User: The target is a bacterial helix-turn-helix domain-containing protein: MRADLMIALEKQMKAQGLTQTAAAKVLGVSQSRVSDIVRGKAENFSLDMLVTFAARMGKPARIVLSP

The starting binder is a nanobody: QVQLQESGGGLVAAGGSLRLSCAASGNISGIRITGWYRQAPGKERELVASILSSGSIKYADSVKGRFTISRDNAKNTVYLAMASLKPEDTAVYYCAALRITYSSGGRPPLTLDQYWGQGTQVTVSS

Computed backbone of the complex, before any changes:
């Protein structure tokens, strides 16, 4: 699951048009951490970290009040 | 396919306490993280606290020591206990959950769905 989440995070960064610097701000991490995600350095991340990052990248596409 | 319902908001004097509840229903299998967010007028939404299915907890620096997130798995409910409330805590508080499931298509074969509640107003008077 970790490697798959890292791929999904990179896809979301691209879909949102984020540079690695902008993505670092969204995730609350250093740019080197974002580079590790993009390069697939799964050993540097726990599953809990990656789930947290996915939540921070999440779009409000499923807001019940505003479909 | 997940419904989130917040409750427990209201008007409270500075220094007071409230407890918010977020009840989840529907297809809740695969929820990996549930969080509380808040949005004050004219400001961006910010994370307040989150709890992962593993039990791991994170707080925003502005609420550490004052707010406590917890989960009751039997009721599928996540709570935010707010103490020592300040006027700057005034906001609409939203519950959000991220569901992660494997799908048969795509690269990666994951589906990530984020669900939001309707929000509950918290107003702290000075």
């Amino acid at each position: 699951m970790r490697a798959d989440l890292m791929i999904a995070l990179e896809k979301q960064m691209k879909a949102q048009g984020l540079t690695q610097t902008a993505a670092a701000k969204v995730l609350g991490v250093s740019q080197s951490r974002v580079s590790d995600i993009v390069r697939g350095k799964a050993e540097n991340f726990s599953l809990d970290m990656l789930v947290t990052f996915a939540a921070r990248m999440g779009k409000p596409a499923r807001i019940v009040l505003s479909p | 396919q997940v419904q989130l319902q917040e409750s427990g908001g209201g008007l409270v004097a500075a220094g007071g306490s409230l407890r918010l509840s977020c009840a989840a229903s529907g297809n809740i299998s695969g929820i990996r993280i549930t969080g509380w967010y808040r949005q004050a007028p004219g400001k961006e939404r910010e994370l307040v606290a989150s709890i992962l299915s593993s039990g791991s907890i994170k707080y925003a620096d502005s609420v550490k020591g004052r707010f406590t997130i917890s989960r009751d798995n039997a009721k599928n409910t996540v709570y935010l206990a707010m103490a020592s409330l300040k006027p700057e805590d005034t906001a609409v508080y939203y519950c959000a959950a991220l569901r992660i499931t494997y799908s048969s298509g795509g690269r990666p074969p994951l589906t990530l769905d984020q669900y939001w509640g309707q929000g509950t107003q918290v107003t702290v008077s000075s």

Where does it sit?

Model: Mostly against the target's helices. With each chain numbered sequentially, not by an antibody scheme, CDR1 and CDR2 meet target Asp48, Val51, Thr52 and Ala55. CDR3 shares that patch and reaches over to target Met1, Asp4 and Leu5. All structures and outcomes here come from computation, and none from binding measurements.

User: What happens with isoleucine in place of Leu110?

Model: This CDR3 leucine rests against target Asp4 and Leu5. The edit comes out far behind in the prediction, with no reliable placement of the binder. Isoleucine is the same size but branches nearer the backbone, so shape may matter here.

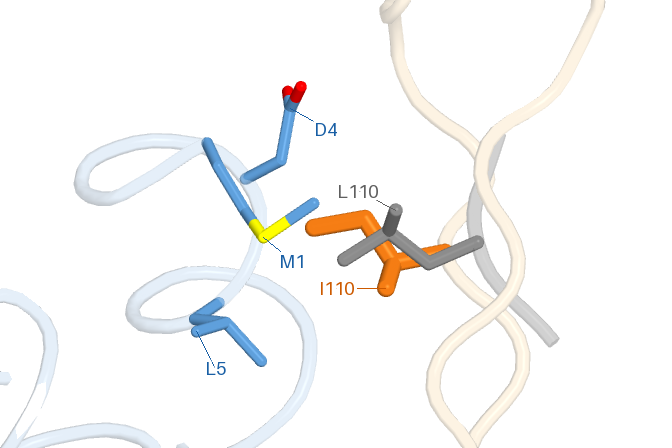
Isoleucine in place of Leu110, overlaid on the parent's pose near target Met1, Asp4 and Leu5, with the old side chain gray, the new orange and the target blue. In every panel, a dashed line is a polar contact in that particular model; only those that persist from model to model count as bonds in the text.

User: And tryptophan in place of Leu110?

Model: The same contacts with target Asp4 and Leu5 are at stake. The calculation strongly disfavors it and leaves the docking uncertain. Together, these steps suggest that being hydrophobic is not enough to replace this leucine.

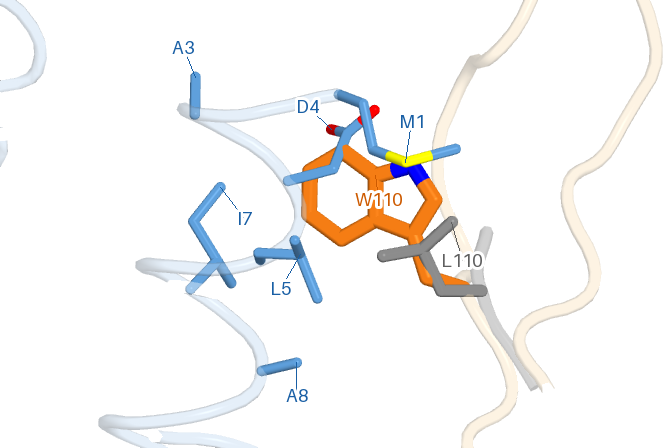
Tryptophan in place of Leu110, overlaid on the parent's pose near target Asp4, Leu5 and Ala8.

User: What about lysine in place of Arg32?

Model: Arg32, in CDR1, lies against target Val51. The prediction is about level, so the starting design remains the parent, the one that further edits build on. Lysine only grazes Val51, suggesting that this contact contributes little.

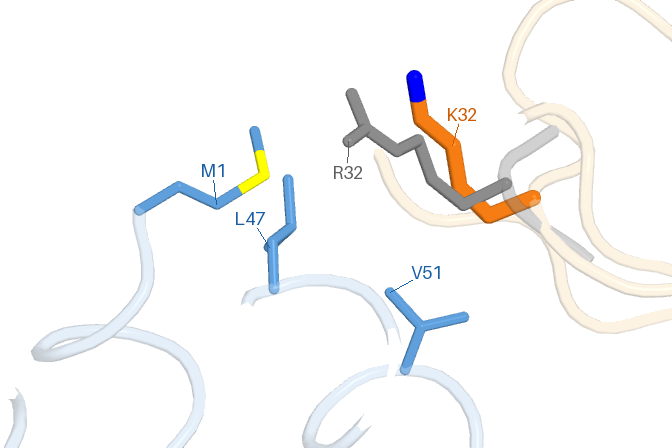
Lysine in place of Arg32, beside target Met1, Leu47 and Val51.

User: Lysine in place of Pro109?

Model: This CDR3 proline just brushes target Asp4. The variant underperforms badly in silico and has no dependable pose. So faint a contact hardly explains that; the added charge or an altered loop shape may be responsible.

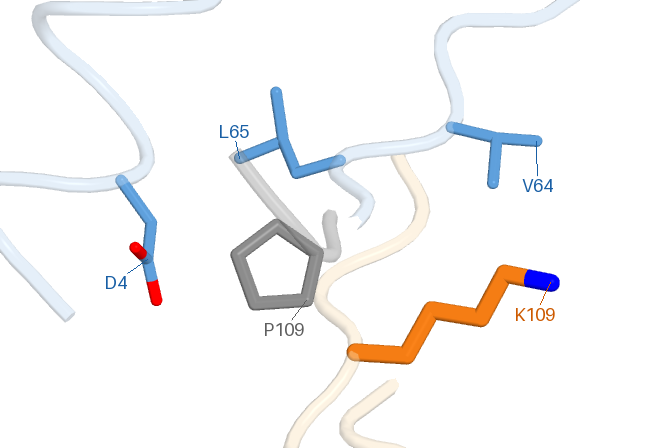
Lysine in place of Pro109, with target Asp4, Val64 and Leu65.

User: How about tryptophan in place of each of Leu98, Tyr102 and Gln114?

Model: All are in CDR3. Leu98 touches target Ala54 and Ala55, Tyr102 touches target Met1 and hydrogen-bonds to Asp4, and Gln114 meets target Gly58. The combination is expected to hurt greatly, and no trustworthy complex emerges. Crowding is plausible, but no single edit can be blamed.

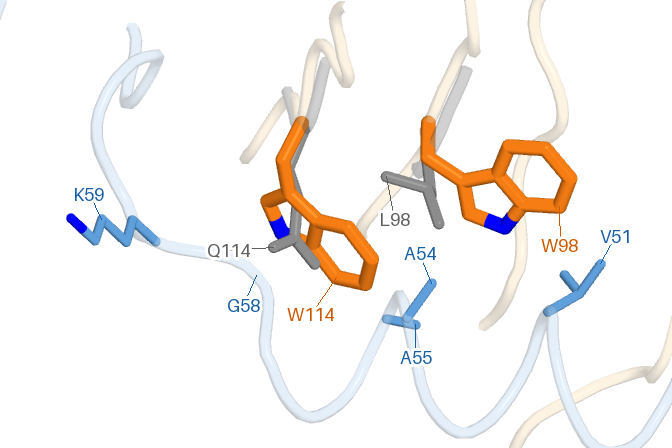
Tryptophans in place of Gln114 and Leu98, overlaid on the parent's pose near target Ala54, Ala55 and Gly58.

User: Tyrosine in place of Ser56?

Model: Ser56, in CDR2, lightly touches target Asp48. This step falls far behind in the prediction, with the binder's position unresolved. There may be too little room for a ring.

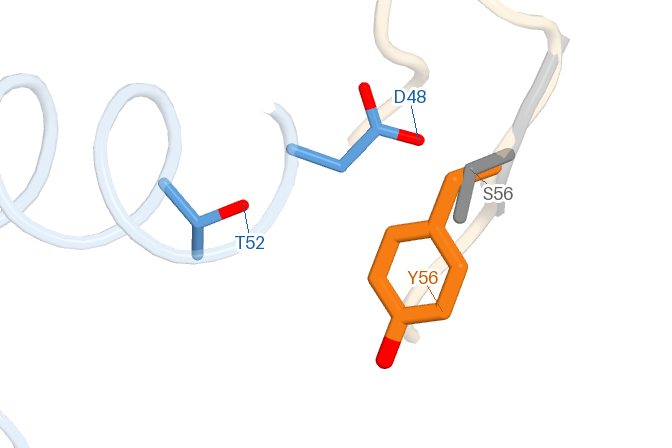
Tyrosine in place of Ser56, overlaid on the parent's pose near target Asp48 and Thr52.

User: Tyrosine in place of Ile33?

Model: Ile33, in CDR1, sits against target Val51 and Ala55. The edit is favored by the calculation and gives the new parent. Tyr33 keeps only the Ala55 contact, while binder Arg32 gains one with target Met1. The ring may help by repositioning its neighbor.

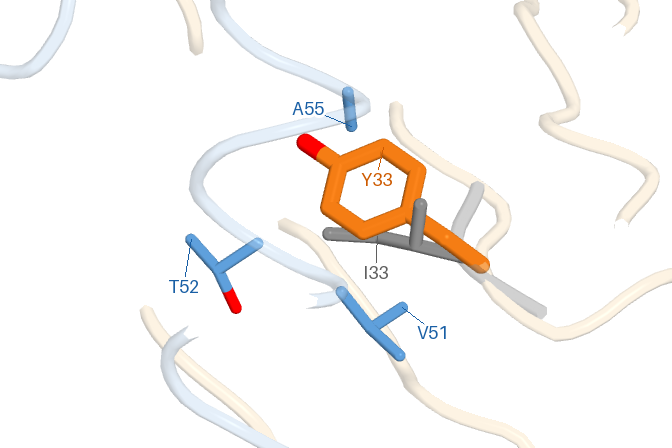
Tyrosine in place of Ile33, beside target Val51, Thr52 and Ala55.

User: What about asparagine in place of both Tyr102 and Leu110, with aspartate in place of Pro109?

Model: All three touch target Asp4, the proline only faintly; Tyr102 also meets target Met1, and Leu110 target Leu5. The set is heavily disfavored by the calculation, which finds no convincing arrangement. Losing hydrophobic surface and putting an acid near Asp4 could both contribute.

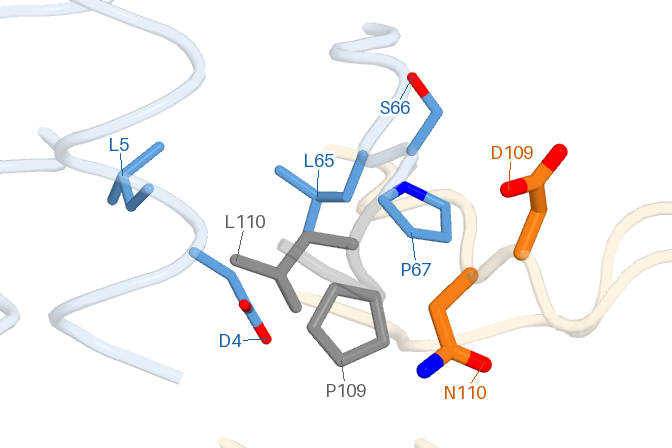
Asparagine in place of Leu110 and aspartate in place of Pro109, with target Asp4, Leu5 and Leu65.

User: Glutamate in place of Leu98, isoleucine in place of Tyr102 and methionine in place of Leu110?

Model: Leu98 covers target Ala54 and Ala55, and the other two cover target Met1, Asp4 and Leu5. This variant severely underperforms in silico, with no reliable docking. A charge facing alanines and the loss of tyrosine's hydrogen bond are possible causes, though neither is isolated.

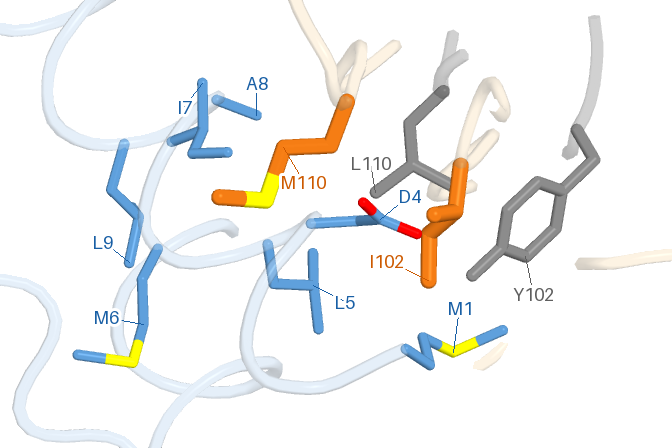
Methionine in place of Leu110 and isoleucine in place of Tyr102, overlaid on the parent's pose near target Met1, Asp4 and Leu5.

User: Isoleucine in place of Leu112?

Model: This CDR3 leucine skims target Leu5, Ala8, Gln12 and Ala54. The edit roughly ties in the prediction and is not carried forward. Isoleucine settles against Leu5 and Ala54, and binder Tyr102 against target Asp4, but the closer contacts bring no clear advantage.

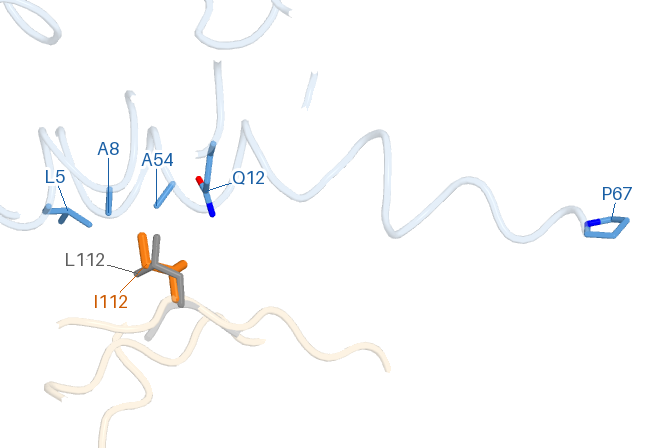
Isoleucine in place of Leu112, among target Leu5, Ala8, Gln12 and Ala54.

User: Phenylalanine in place of Leu52?

Model: Leu52, in CDR2, leans on target Asp48 and Val51. The edit is expected to hurt considerably, and the pose becomes uncertain. A rigid ring probably fits this helix surface less well than leucine.

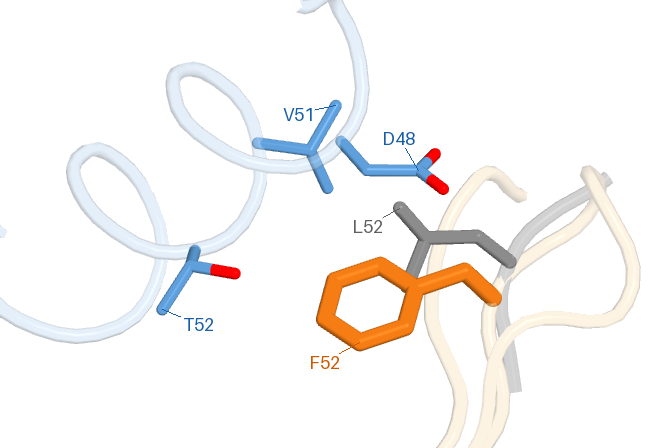
Phenylalanine in place of Leu52, beside target Asp48, Val51 and Thr52.

User: Isoleucine in place of Pro109?

Model: The proline has only its glancing contact with target Asp4. Isoleucine comes out ahead in the prediction and joins the parent. The pose shifts, and Ile109 brushes the target strand at Arg62, Ile63 and Val64. Binder Ile100 gains packing with target Met1, and binder Tyr102 with target Asp4 and Leu65. Meanwhile, binder Arg107 loses a backbone hydrogen bond to target Lys11, and binder Pro108 leaves target Asp4 and Ile7.

Since lysine also removes the proline, removal alone seems insufficient. Isoleucine's preference for an extended backbone may help the loop lie along the strand.

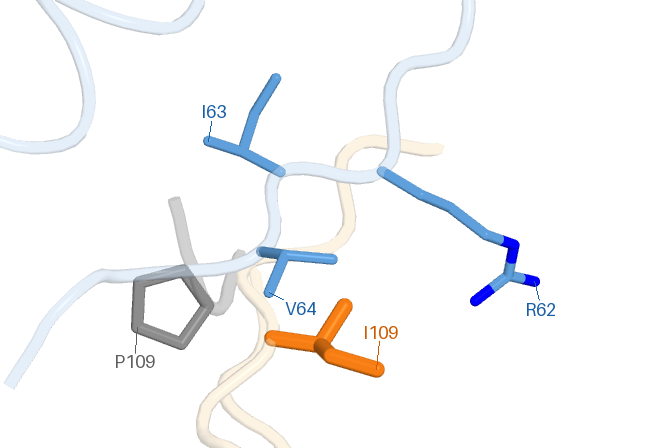
Isoleucine in place of Pro109, with the old binder overlaid on the new pose near target Arg62, Ile63 and Val64.

User: Tyrosine in place of Arg32, asparagine in place of Ser56 and phenylalanine in place of Leu98?

Model: Arg32 touches target Met1, Ser56 grazes target Asp48, and Leu98 meets target Ala54 and Ala55. The calculation strongly disfavors the trio and cannot place it confidently. Extra bulk at binder positions 56 and 98 could be the trouble, but the effects cannot be separated.

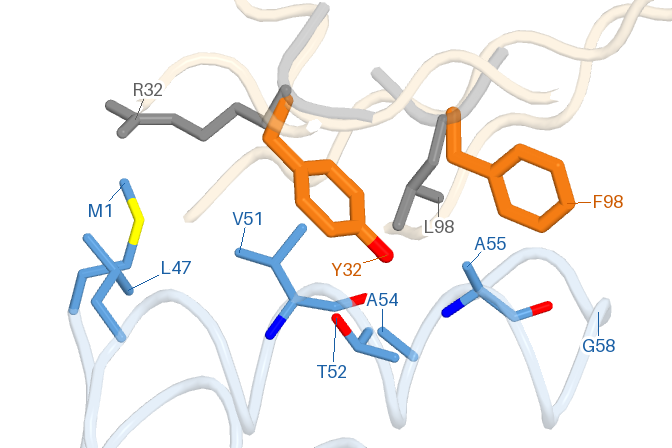
Tyrosine in place of Arg32 and phenylalanine in place of Leu98, overlaid on the parent's pose near target Met1, Ala54 and Ala55.

User: Asparagine in place of Gln114?

Model: In this parent, Gln114 only skims target Ala55, Gly58 and Lys59. Asparagine outperforms it in silico and is kept. It rests on Gly58 and hydrogen-bonds to the backbone of Gly58 and Lys59. Being one carbon shorter probably positions the amide better against this target loop.

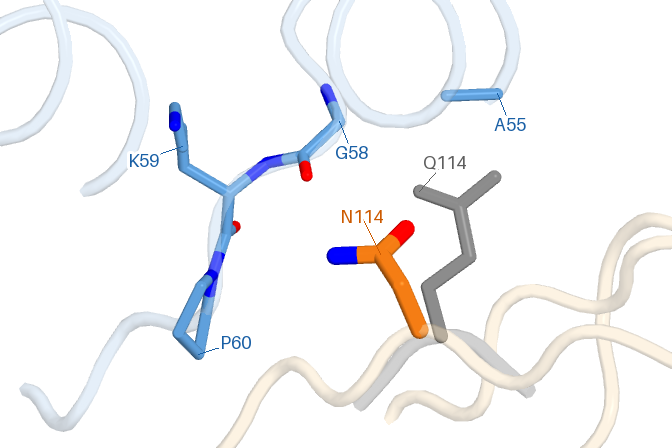
Asparagine in place of Gln114, beside target Ala55, Gly58, Lys59 and Pro60.

User: Leucine in place of Arg107, asparagine in place of Ile109 and phenylalanine in place of Leu110?

Model: Arg107 now contacts target Val64, and Ile109 target Arg62 and Val64. Leu110 touches target Asp4, Leu5 and Ile63, and shares a backbone hydrogen bond with Ile63. The variant lands far behind in the prediction, without a credible pose. The edits may jointly disturb pairing with the strand.

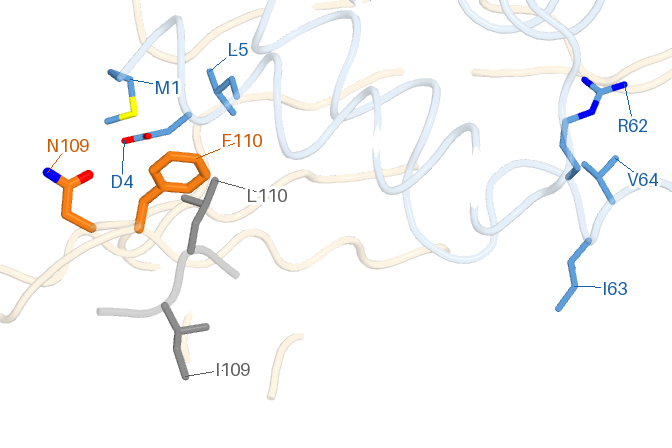
Phenylalanine in place of Leu110 and asparagine in place of Ile109, with target Asp4, Leu5, Arg62, Ile63 and Val64.

User: Valine in place of Leu98, arginine in place of Pro108 and isoleucine in place of Leu112?

Model: Leu98 touches target Ala54 and Ala55. Pro108 lies against target Leu65, and Leu112 against target Leu5, Ala8 and Ala61; their backbones hydrogen-bond to those of Leu65 and Ala61, respectively. The combination is expected to help and becomes the parent.

Both backbone bonds persist, and Arg108 adds a salt bridge to target Asp4. Val98 retains target Ala55, Ile112 retains target Leu5 and Ala61, and binder Asn114 loses its hydrogen bond to target Gly58. The salt bridge is an appealing explanation, but no step isolates it.

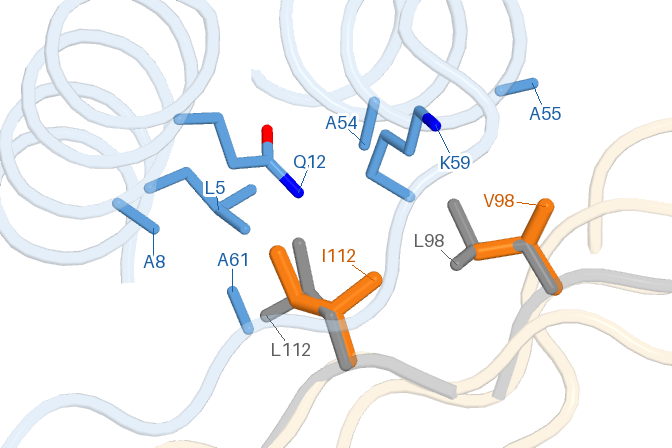
Isoleucine in place of Leu112 and valine in place of Leu98, near target Leu5, Ala55 and Ala61.

User: Glutamine in place of Arg107?

Model: This CDR3 arginine lies against target Val64. The calculation shows little difference, so the parent stands. Glutamine makes the same contact, suggesting that the charge matters little.

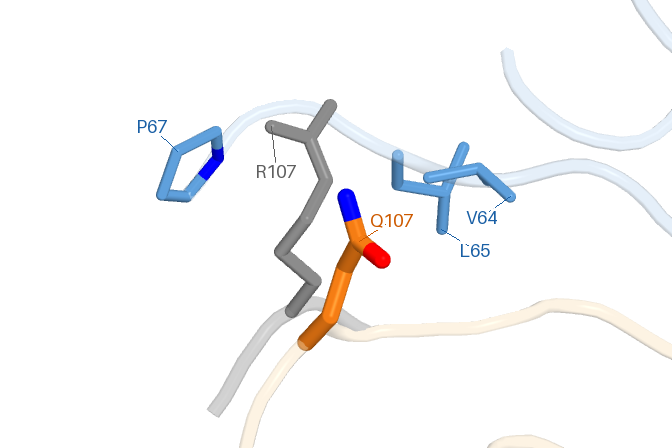
Glutamine in place of Arg107, beside target Val64, Leu65 and Pro67.

User: Which design is best overall?

Model: The one carrying Tyr33, Val98, Arg108, Ile109, Ile112 and Asn114. It comes out far ahead of the start in the prediction, with a confidently modelled interface.

Its sequence is: QVQLQESGGGLVAAGGSLRLSCAASGNISGIRYTGWYRQAPGKERELVASILSSGSIKYADSVKGRFTISRDNAKNTVYLAMASLKPEDTAVYYCAAVRITYSSGGRRILTIDNYWGQGTQVTVSS

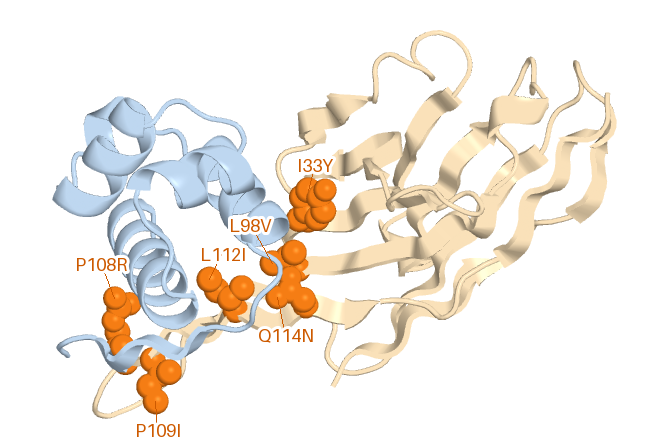
The whole final complex, with the target pale blue, the binder pale orange and side chains that differ from the start as orange spheres.

User: What does this target want from a binder?

Model: The predictions favor a CDR3 running along the target's strand, with the backbones of binder residues 108, 110 and 112 bonded to target Leu65, Ile63 and Ala61. Isoleucine suits binder position 109, and a short amide at 114 reaches the backbone of target Lys59.

Around target Met1, Asp4 and Leu5, they favor aliphatic side chains at binder positions 100, 110 and 112, particularly leucine at 110. Binder Tyr102 and Arg108 supply polar partners for Asp4, although the arginine's own contribution is uncertain. On the target helix from Asp48 to Ala55, the favored binder offers Tyr33, compact hydrophobic residues at 52 and 98, and a hydrogen bond from Ser54.

The predictions argue against replacing binder Leu110, putting rings at 52 or 56, or putting lysine at 109. Bulk or charge at 98 and the loss of Tyr102 also look risky, though that evidence comes only from combined edits.